Engineer: What is the target, and where does the binder sit?

Analyst: It is an ANTAR domain-containing protein from an unclassified Streptomyces. The site is a mostly helical surface with charged, polar and hydrophobic residues, and a 66-residue minibinder lays two helices against it. All structures and changes in binding here are predictions rather than measurements.

Engineer: The target sequence is: MDRSRSTAPARGEAPASPGGAGPARRIGELRREARRLQEALVSHAVVDQATGVIITLGALRPDEGLEVLRSVSRRTGRALADVARLIVEWPSRDRLPDDVGPALRAALEEAGGG

The starting binder is: MSLEEIREKLKKHREKEQKEIQEFHEGIEELEGLGEEEARKTLQELQERFKQFQEKNAEFLAELAQ

This is the structural model for those sequences.
């Protein structure tokens, strides 16, 4: 490690130890947590937007709308956020992929049947 | 509520969310230039803003479901 750089753990083991491990590691951990929070924010935003569309389409409660979205994700094998993006963009793009439209219809019927 | 009113509400909410996401990202960029104590304080502020963001979205979804 060589060439290494600014961060290191320190546990009294044999591996080479780069300098500056304490403060640099703690600051790095704070930055990583902030980036996780950003990813969570973006993910929540798109899922909530898609849930809003679904609530409107199906006259559903918010928890039911989210469950429809999860069902579409399971039925299509697509990640939840990806399904959400497709649904949010659907009104402006005037299309859904061939697997998503039928899955959404089935999920809405399942929610109404209950 | 008419379909047109619902579409307009969704559009406005999305625009508000995009602005908040951008401001959040700017806070993260600011954090990169800070020392440890200031970075902790900024992260705490971002965590509080995330909570408020979630609460605003929950209120919006409840309003749509009425």
């Amino acid at each position: 490690m060589d060439r290494s750089r600014s961060t290191a753990p320190a546990r009294g083991e044999a591996p080479a130890s780069p300098g500056g491990a304490g403060p640099a590691r703690r600051i790095g951990e704070l930055r990583r947590e902030a980036r996780r929070l950003q990813e969570a924010l973006v993910s929540h935003a798109v899922v909530d937007q898609a849930t809003g569309v679904i609530i409107t389409l199906g006259a559903l409660r918010p928890d039911e709308g989210l469950e429809v979205l999860r069902s579409v994700s399971r039925r299509t094998g697509r990640a939840l956020a990806d399904v959400a993006r497709l649904i949010v963009e659907w009104p402006s793009r005037d299309r859904l992929p061939d697997d998503v439209g039928p899955a959404l219809r089935a999920a809405l019927e399942e929610a109404g049947g209950g | 509520m008419s379909l047109e009113e619902i579409r307009e509400k969704l559009k406005k909410h999305r625009e508000k969310e995009q602005k908040e996401i951008q401001e959040f990202h700017e806070g993260i960029e600011e954090l990169e230039g800070l020392g440890e104590e200031e970075a902790r304080k900024t992260l705490q502020e971002l965590q509080e803003r995330f909570k408020q963001f979630q609460e605003k979205n929950a209120e919006f979804l409840a309003e749509l479901a009425q």

Call the best design so far the template. What happens when its Glu30 goes to Ser?

Analyst: The variant comes out behind in the prediction and is dropped. Neither side chain at this first-helix position steadily touches the target. Binder Leu31 gains a backbone hydrogen bond to target Arg31, and binder Glu17 stops resting against target Gln49, but these shifts offer no clear explanation.

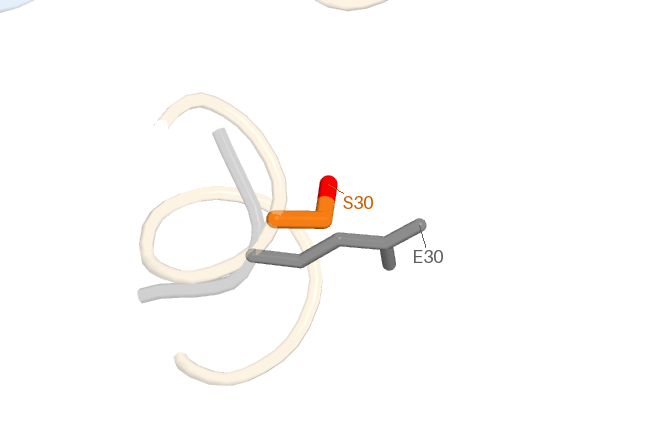
Binder Glu30 to Ser, with the old side chain gray and the new orange; target residues, blue in close-ups, are too distant to appear here. These views use one predicted model apiece and draw its polar contacts as dashes; the text follows the consensus of the predictions, so the two can differ.

Engineer: And Gln54 to Lys, in the second helix?

Analyst: The modelled interaction gets stronger, and this becomes the template. Gln54 only grazes target His44, whereas lysine lies against it, perhaps because its longer chain reaches the ring more easily. Binder Glu17 loses contact with target Ala45.

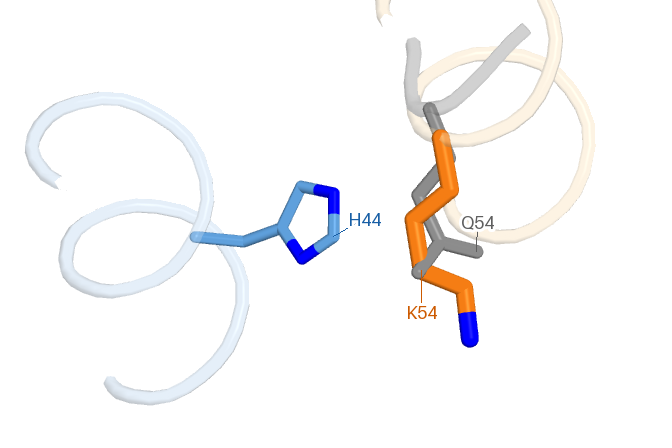
Binder Gln54 to Lys, with target His44.

Engineer: What about Glu36 to Asp, in the same helix?

Analyst: It falls far behind in the prediction, so Glu36 stays. Glutamate touches target Arg26 and Ile27 and forms a salt bridge with that arginine. Aspartate merely brushes target Ile27 and Leu30. It has the same charge but is one carbon shorter, apparently too short to make the bridge.

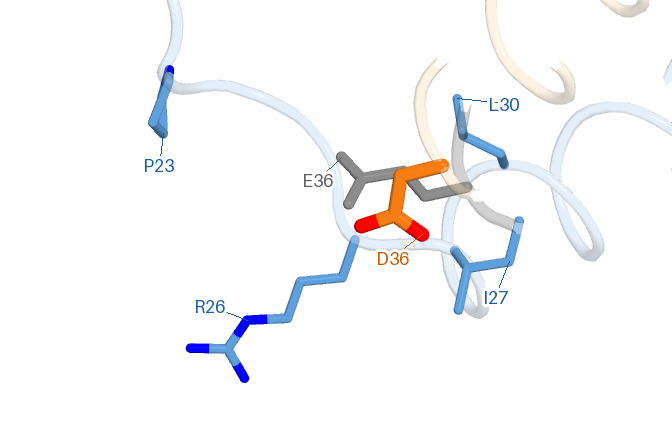
Binder Glu36 to Asp, with target Pro23, Arg26, Ile27 and Leu30.

Engineer: And Glu36 to Arg?

Analyst: This variant is far less likely to bind, by the model, and is discarded. Arginine reaches target Arg26, but puts like charges together where the salt bridge was. Binder Gln47 gains a hydrogen bond to target Glu33, to little apparent benefit. Position 36 seems to need both reach and negative charge.

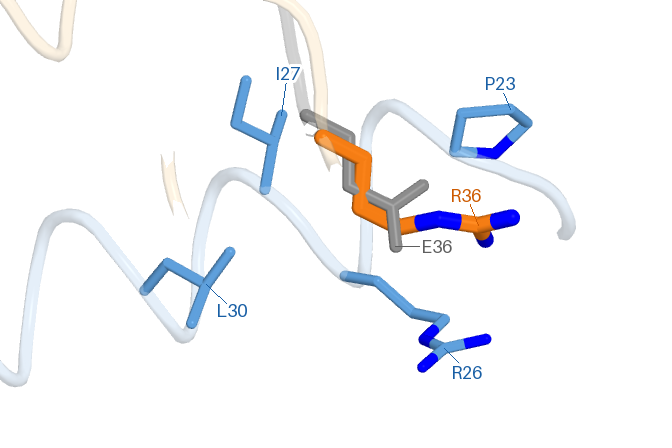
Binder Glu36 to Arg, with target Pro23, Arg26, Ile27 and Leu30.

Engineer: Suppose Glu17 to Ile, Lys54 to Arg and Leu64 to Ile come together.

Analyst: The combination underperforms in silico and is not kept. In the first helix, Ile17 removes a negative charge near target Asp48, but trades a hydrogen bond to target Gln49 for simple contact. In the second, Arg54 and Ile64 still meet target His44 and Gly52 respectively, while binder Gln47 leaves target Leu37. The lost hydrogen bond may matter, though no replacement is isolated.

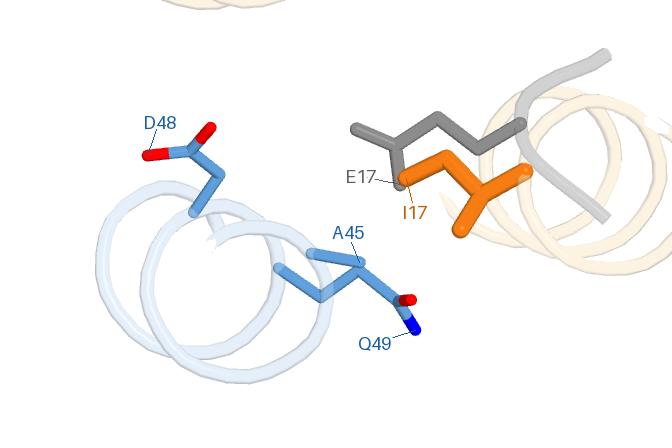
Binder Glu17 to Ile, with target Ala45, Asp48 and Gln49.

Engineer: How does Gln44 to Ser fare?

Analyst: Predicted binding is about the same, and the template stands. Neither residue at this second-helix position has a lasting target contact, which probably explains the indifference.

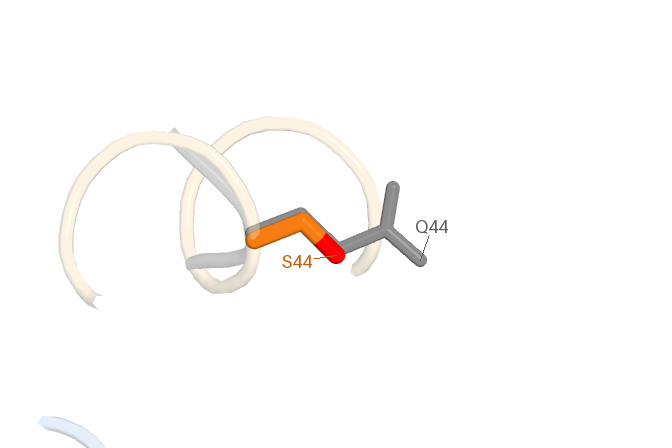
Binder Gln44 to Ser, with no target residue near enough to draw.

Engineer: And Arg14 to Lys, in the first helix?

Analyst: It comes out level in the prediction, so Arg14 remains. Both long, positive side chains lean on target Gln49. Binder Glu17 regains contact with target Ala45, without evident benefit.

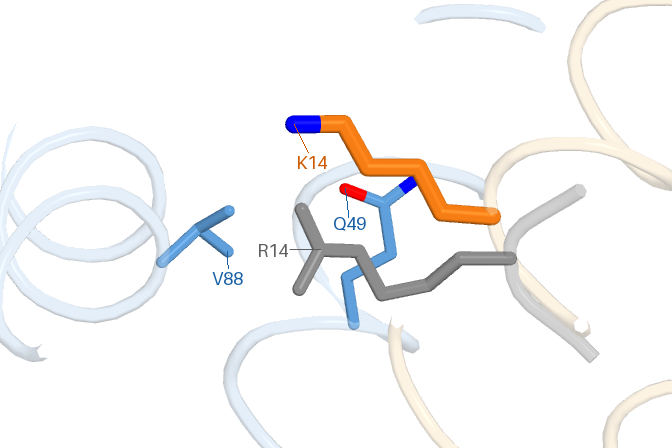
Binder Arg14 to Lys, with target Gln49 and Val88.

Engineer: What does Glu32 to Trp do?

Analyst: The modelled interaction gets weaker, and Glu32 is retained. From the end of the first helix, it forms salt bridges with target Arg31 and Arg35. Tryptophan lies against both and keeps the backbone hydrogen bond to Arg31, but its neutral ring apparently cannot make up for the charge pairing.

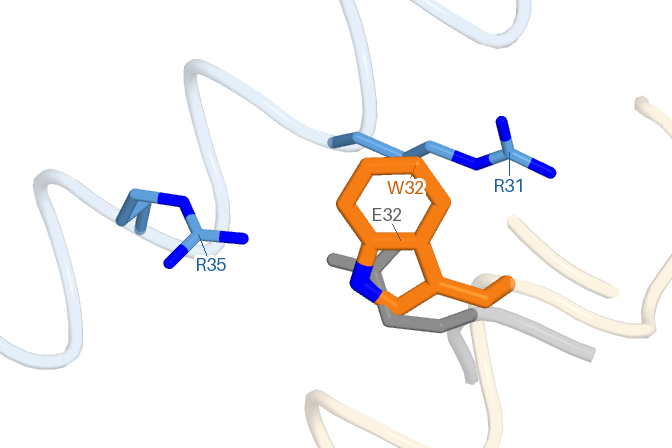
Binder Glu32 to Trp, with target Arg31 and Arg35.

Engineer: What about Leu10 to Arg, Phe50 to Leu and Phe53 to Val?

Analyst: Together they come out behind in the prediction and are dropped. Leu10 sits against target Gly52, while arginine only skims that area. In the second helix, Phe50 covers target Leu37, Ala40, Leu41 and His44, and Phe53 covers Leu41 and Ala45; their smaller replacements keep only Leu41. Contacts around target Asp48 also rearrange. Reduced hydrophobic coverage is a plausible cause, but cannot be separated from the effect of Arg10.

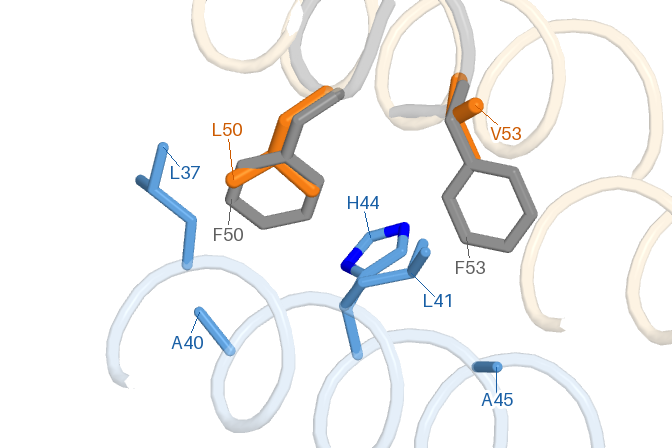
Binder Phe50 to Leu and Phe53 to Val, with target Leu37, Ala40, Leu41, His44 and Ala45.

Engineer: And Glu32 to Asp, Glu36 to Tyr and Phe50 to Trp?

Analyst: That variant underperforms by a wide margin in silico, leaving the template unchanged. Asp32 keeps the salt bridge to target Arg31, but loses the backbone hydrogen bond there and the bridge to Arg35. Tyr36 touches target Arg26, Ile27 and Leu30 without pairing charges. Trp50 meets the same residues as phenylalanine. The missing salt bridges are likely contributors, given the single replacements at 32 and 36.

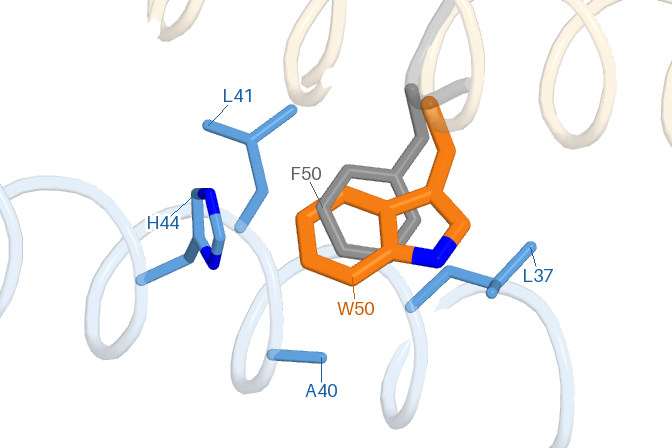
Binder Phe50 to Trp, with target Leu37, Ala40, Leu41 and His44.

Engineer: How about Leu10 to Gln, in the first helix?

Analyst: It is more likely to bind, by the model, and becomes the template. Leucine simply rests against target Gly52, whereas glutamine hydrogen-bonds to its backbone. Glycine has no side chain to shield that backbone, so a polar partner may suit it better.

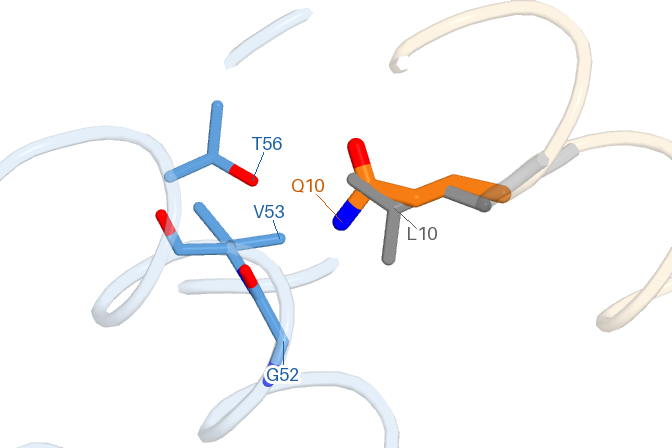
Binder Leu10 to Gln, with target Gly52, Val53 and Thr56.

Engineer: What follows from Leu3 to Phe, Glu32 to Gln and Leu61 to Gly?

Analyst: The modelled interaction gets much weaker, and none is kept. Phe3 swaps a faint contact with target Thr56 for a firmer one with Ala59. Gln32 loses the salt bridge to target Arg35. Gly61, late in the second helix, gives up leucine's contacts with target Asp48, Thr51, Ile55 and Pro62, and binder Ile6, Asn57 and Leu64 lose interactions too. Glycine may leave a hollow and loosen the helix, though its share of the loss is unknown.

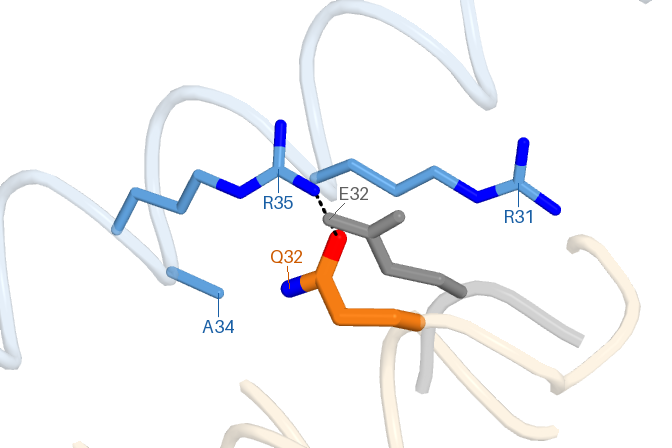
Binder Glu32 to Gln, with target Arg31, Ala34 and Arg35.

Engineer: And Glu17 to Gln?

Analyst: The prediction hardly moves, so Glu17 stays. Glutamine keeps the hydrogen bond to target Gln49, touches Ala45, and replaces the like-charge approach to Asp48 with a hydrogen bond. Binder His13 also bonds to target Asp48, while binder Asn57 switches from it to target His44. The gains and losses may cancel.

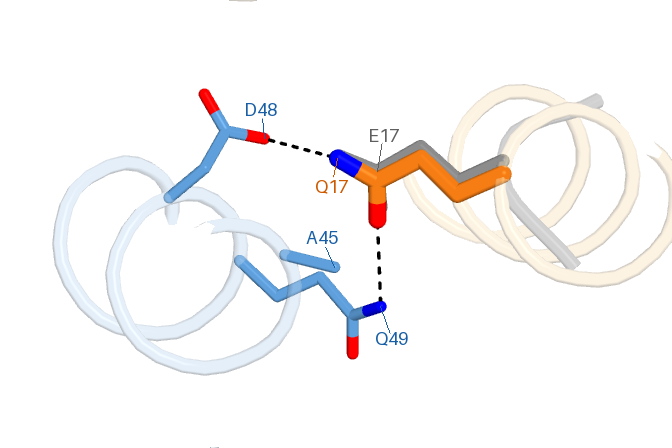
Binder Glu17 to Gln, with target Ala45, Asp48 and Gln49.

Engineer: What about Gln47 to Lys, in the second helix?

Analyst: It ties with the template in silico and is not adopted. Lysine preserves the contact with target Leu37 and adds a salt bridge to target Glu33. Water competes for charged groups, which may be why this bridge brings no clear gain.

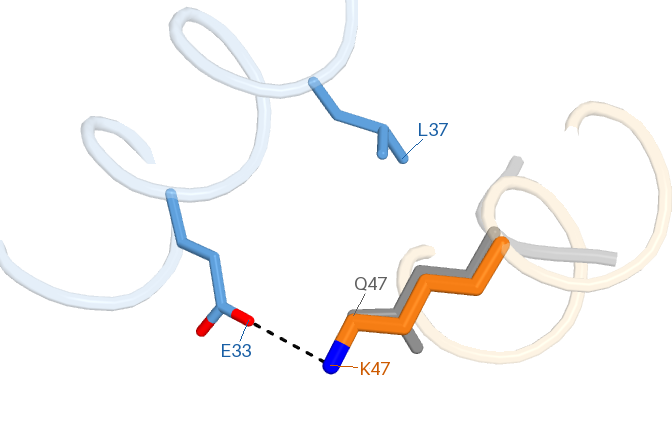
Binder Gln47 to Lys, with target Glu33 and Leu37.

Engineer: And Leu3 to Ile, His13 to Asn and Asn57 to Ser?

Analyst: This variant comes out ahead in the prediction, and all three enter the template. In the first helix, Ile3 loses leucine's light touch on target Thr56, and position 13 has no stable contact before or after. In the second, Ser57 touches and hydrogen-bonds to target Asp48, as asparagine does. Binder Glu17 is no longer close to that aspartate, which may ease repulsion, but the contacts single out no replacement.

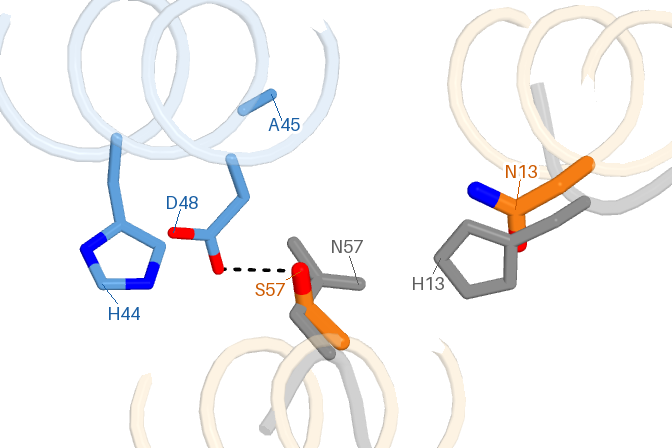
Binder Asn57 to Ser and His13 to Asn, with target His44, Ala45 and Asp48.

Engineer: How does Ala39 to Val do, in the second helix?

Analyst: It is about as likely to bind, by the model, so Ala39 remains. The larger valine settles against target Leu30, which alanine scarcely reaches. Meanwhile binder Glu32 loses its snug fit against target Arg31, and the backbone hydrogen bond passes to binder Leu31, possibly offsetting the added contact.

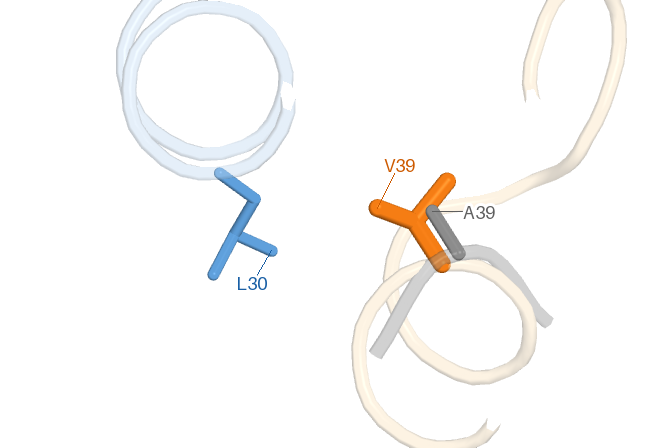
Binder Ala39 to Val, with target Leu30.

Engineer: And Leu34 to Pro, in the connecting loop?

Analyst: It underperforms in silico and is set aside. Leucine only grazes target Arg31, and proline target Ile27. However, binder Glu32 loses its bridge to target Arg35, and binder Phe50 and Ser57 fit less closely against target His44 and Asp48 respectively. Proline's restricted backbone may shift how the helices sit.

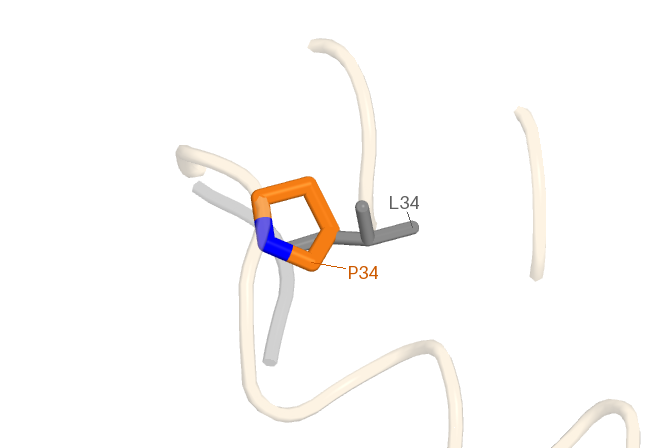
Binder Leu34 to Pro, with no target residue near enough to draw.

Engineer: What does Arg14 to Lys do on the current template?

Analyst: Predicted binding is again essentially unchanged, and Arg14 stays. Lysine keeps the contact with target Gln49 and now also reaches target Val88, but either positive side chain seems to serve.

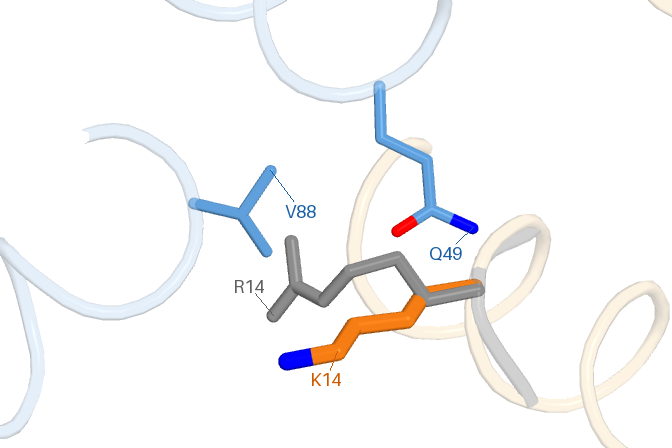
Binder Arg14 to Lys, beside target Gln49 and Val88.

Engineer: Which design is best overall?

Analyst: The one carrying Leu3 to Ile, Leu10 to Gln, His13 to Asn, Gln54 to Lys and Asn57 to Ser. It comes out far ahead of the start in the prediction, and its interface is modelled with confidence.

Its sequence is: MSIEEIREKQKKNREKEQKEIQEFHEGIEELEGLGEEEARKTLQELQERFKQFKEKSAEFLAELAQ

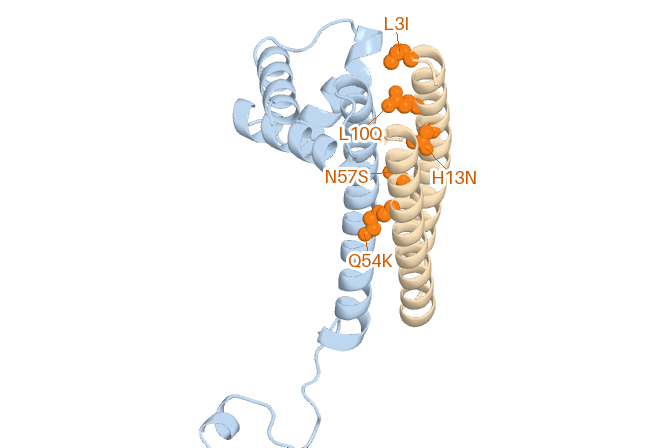
The whole final complex, with the target pale blue, the binder pale orange and side chains that differ from the start as orange spheres.

Engineer: So what does this target want from a binder?

Analyst: At one end, the predictions favor glutamates at binder positions 32 and 36, the former pairing with target Arg31 and Arg35, the latter with Arg26. In the middle, the best design keeps large hydrophobic side chains, Ile21, Phe24, Phe50 and Phe53, around target Leu41, and farther along Leu61 against target Thr51, Ile55 and Pro62. Support for these comes only from contacts and combined replacements.

The predictions also favor binder Lys54 against target His44 and binder Gln10 bonding to the backbone of target Gly52. Binder Glu17 and Ser57 supply hydrogen bonds to target Gln49 and Asp48, though Ser57 is favored only as a set with Ile3 and Asn13.

They argue against shortening or reversing the acid at 36, losing the charge at 32, and placing proline at 34 or, for unclear reasons, serine at 30. More tentatively, they disfavor shrinking 50, 53 or 61. An extra contact alone, as at 14, 39 or 47, need not improve predicted binding.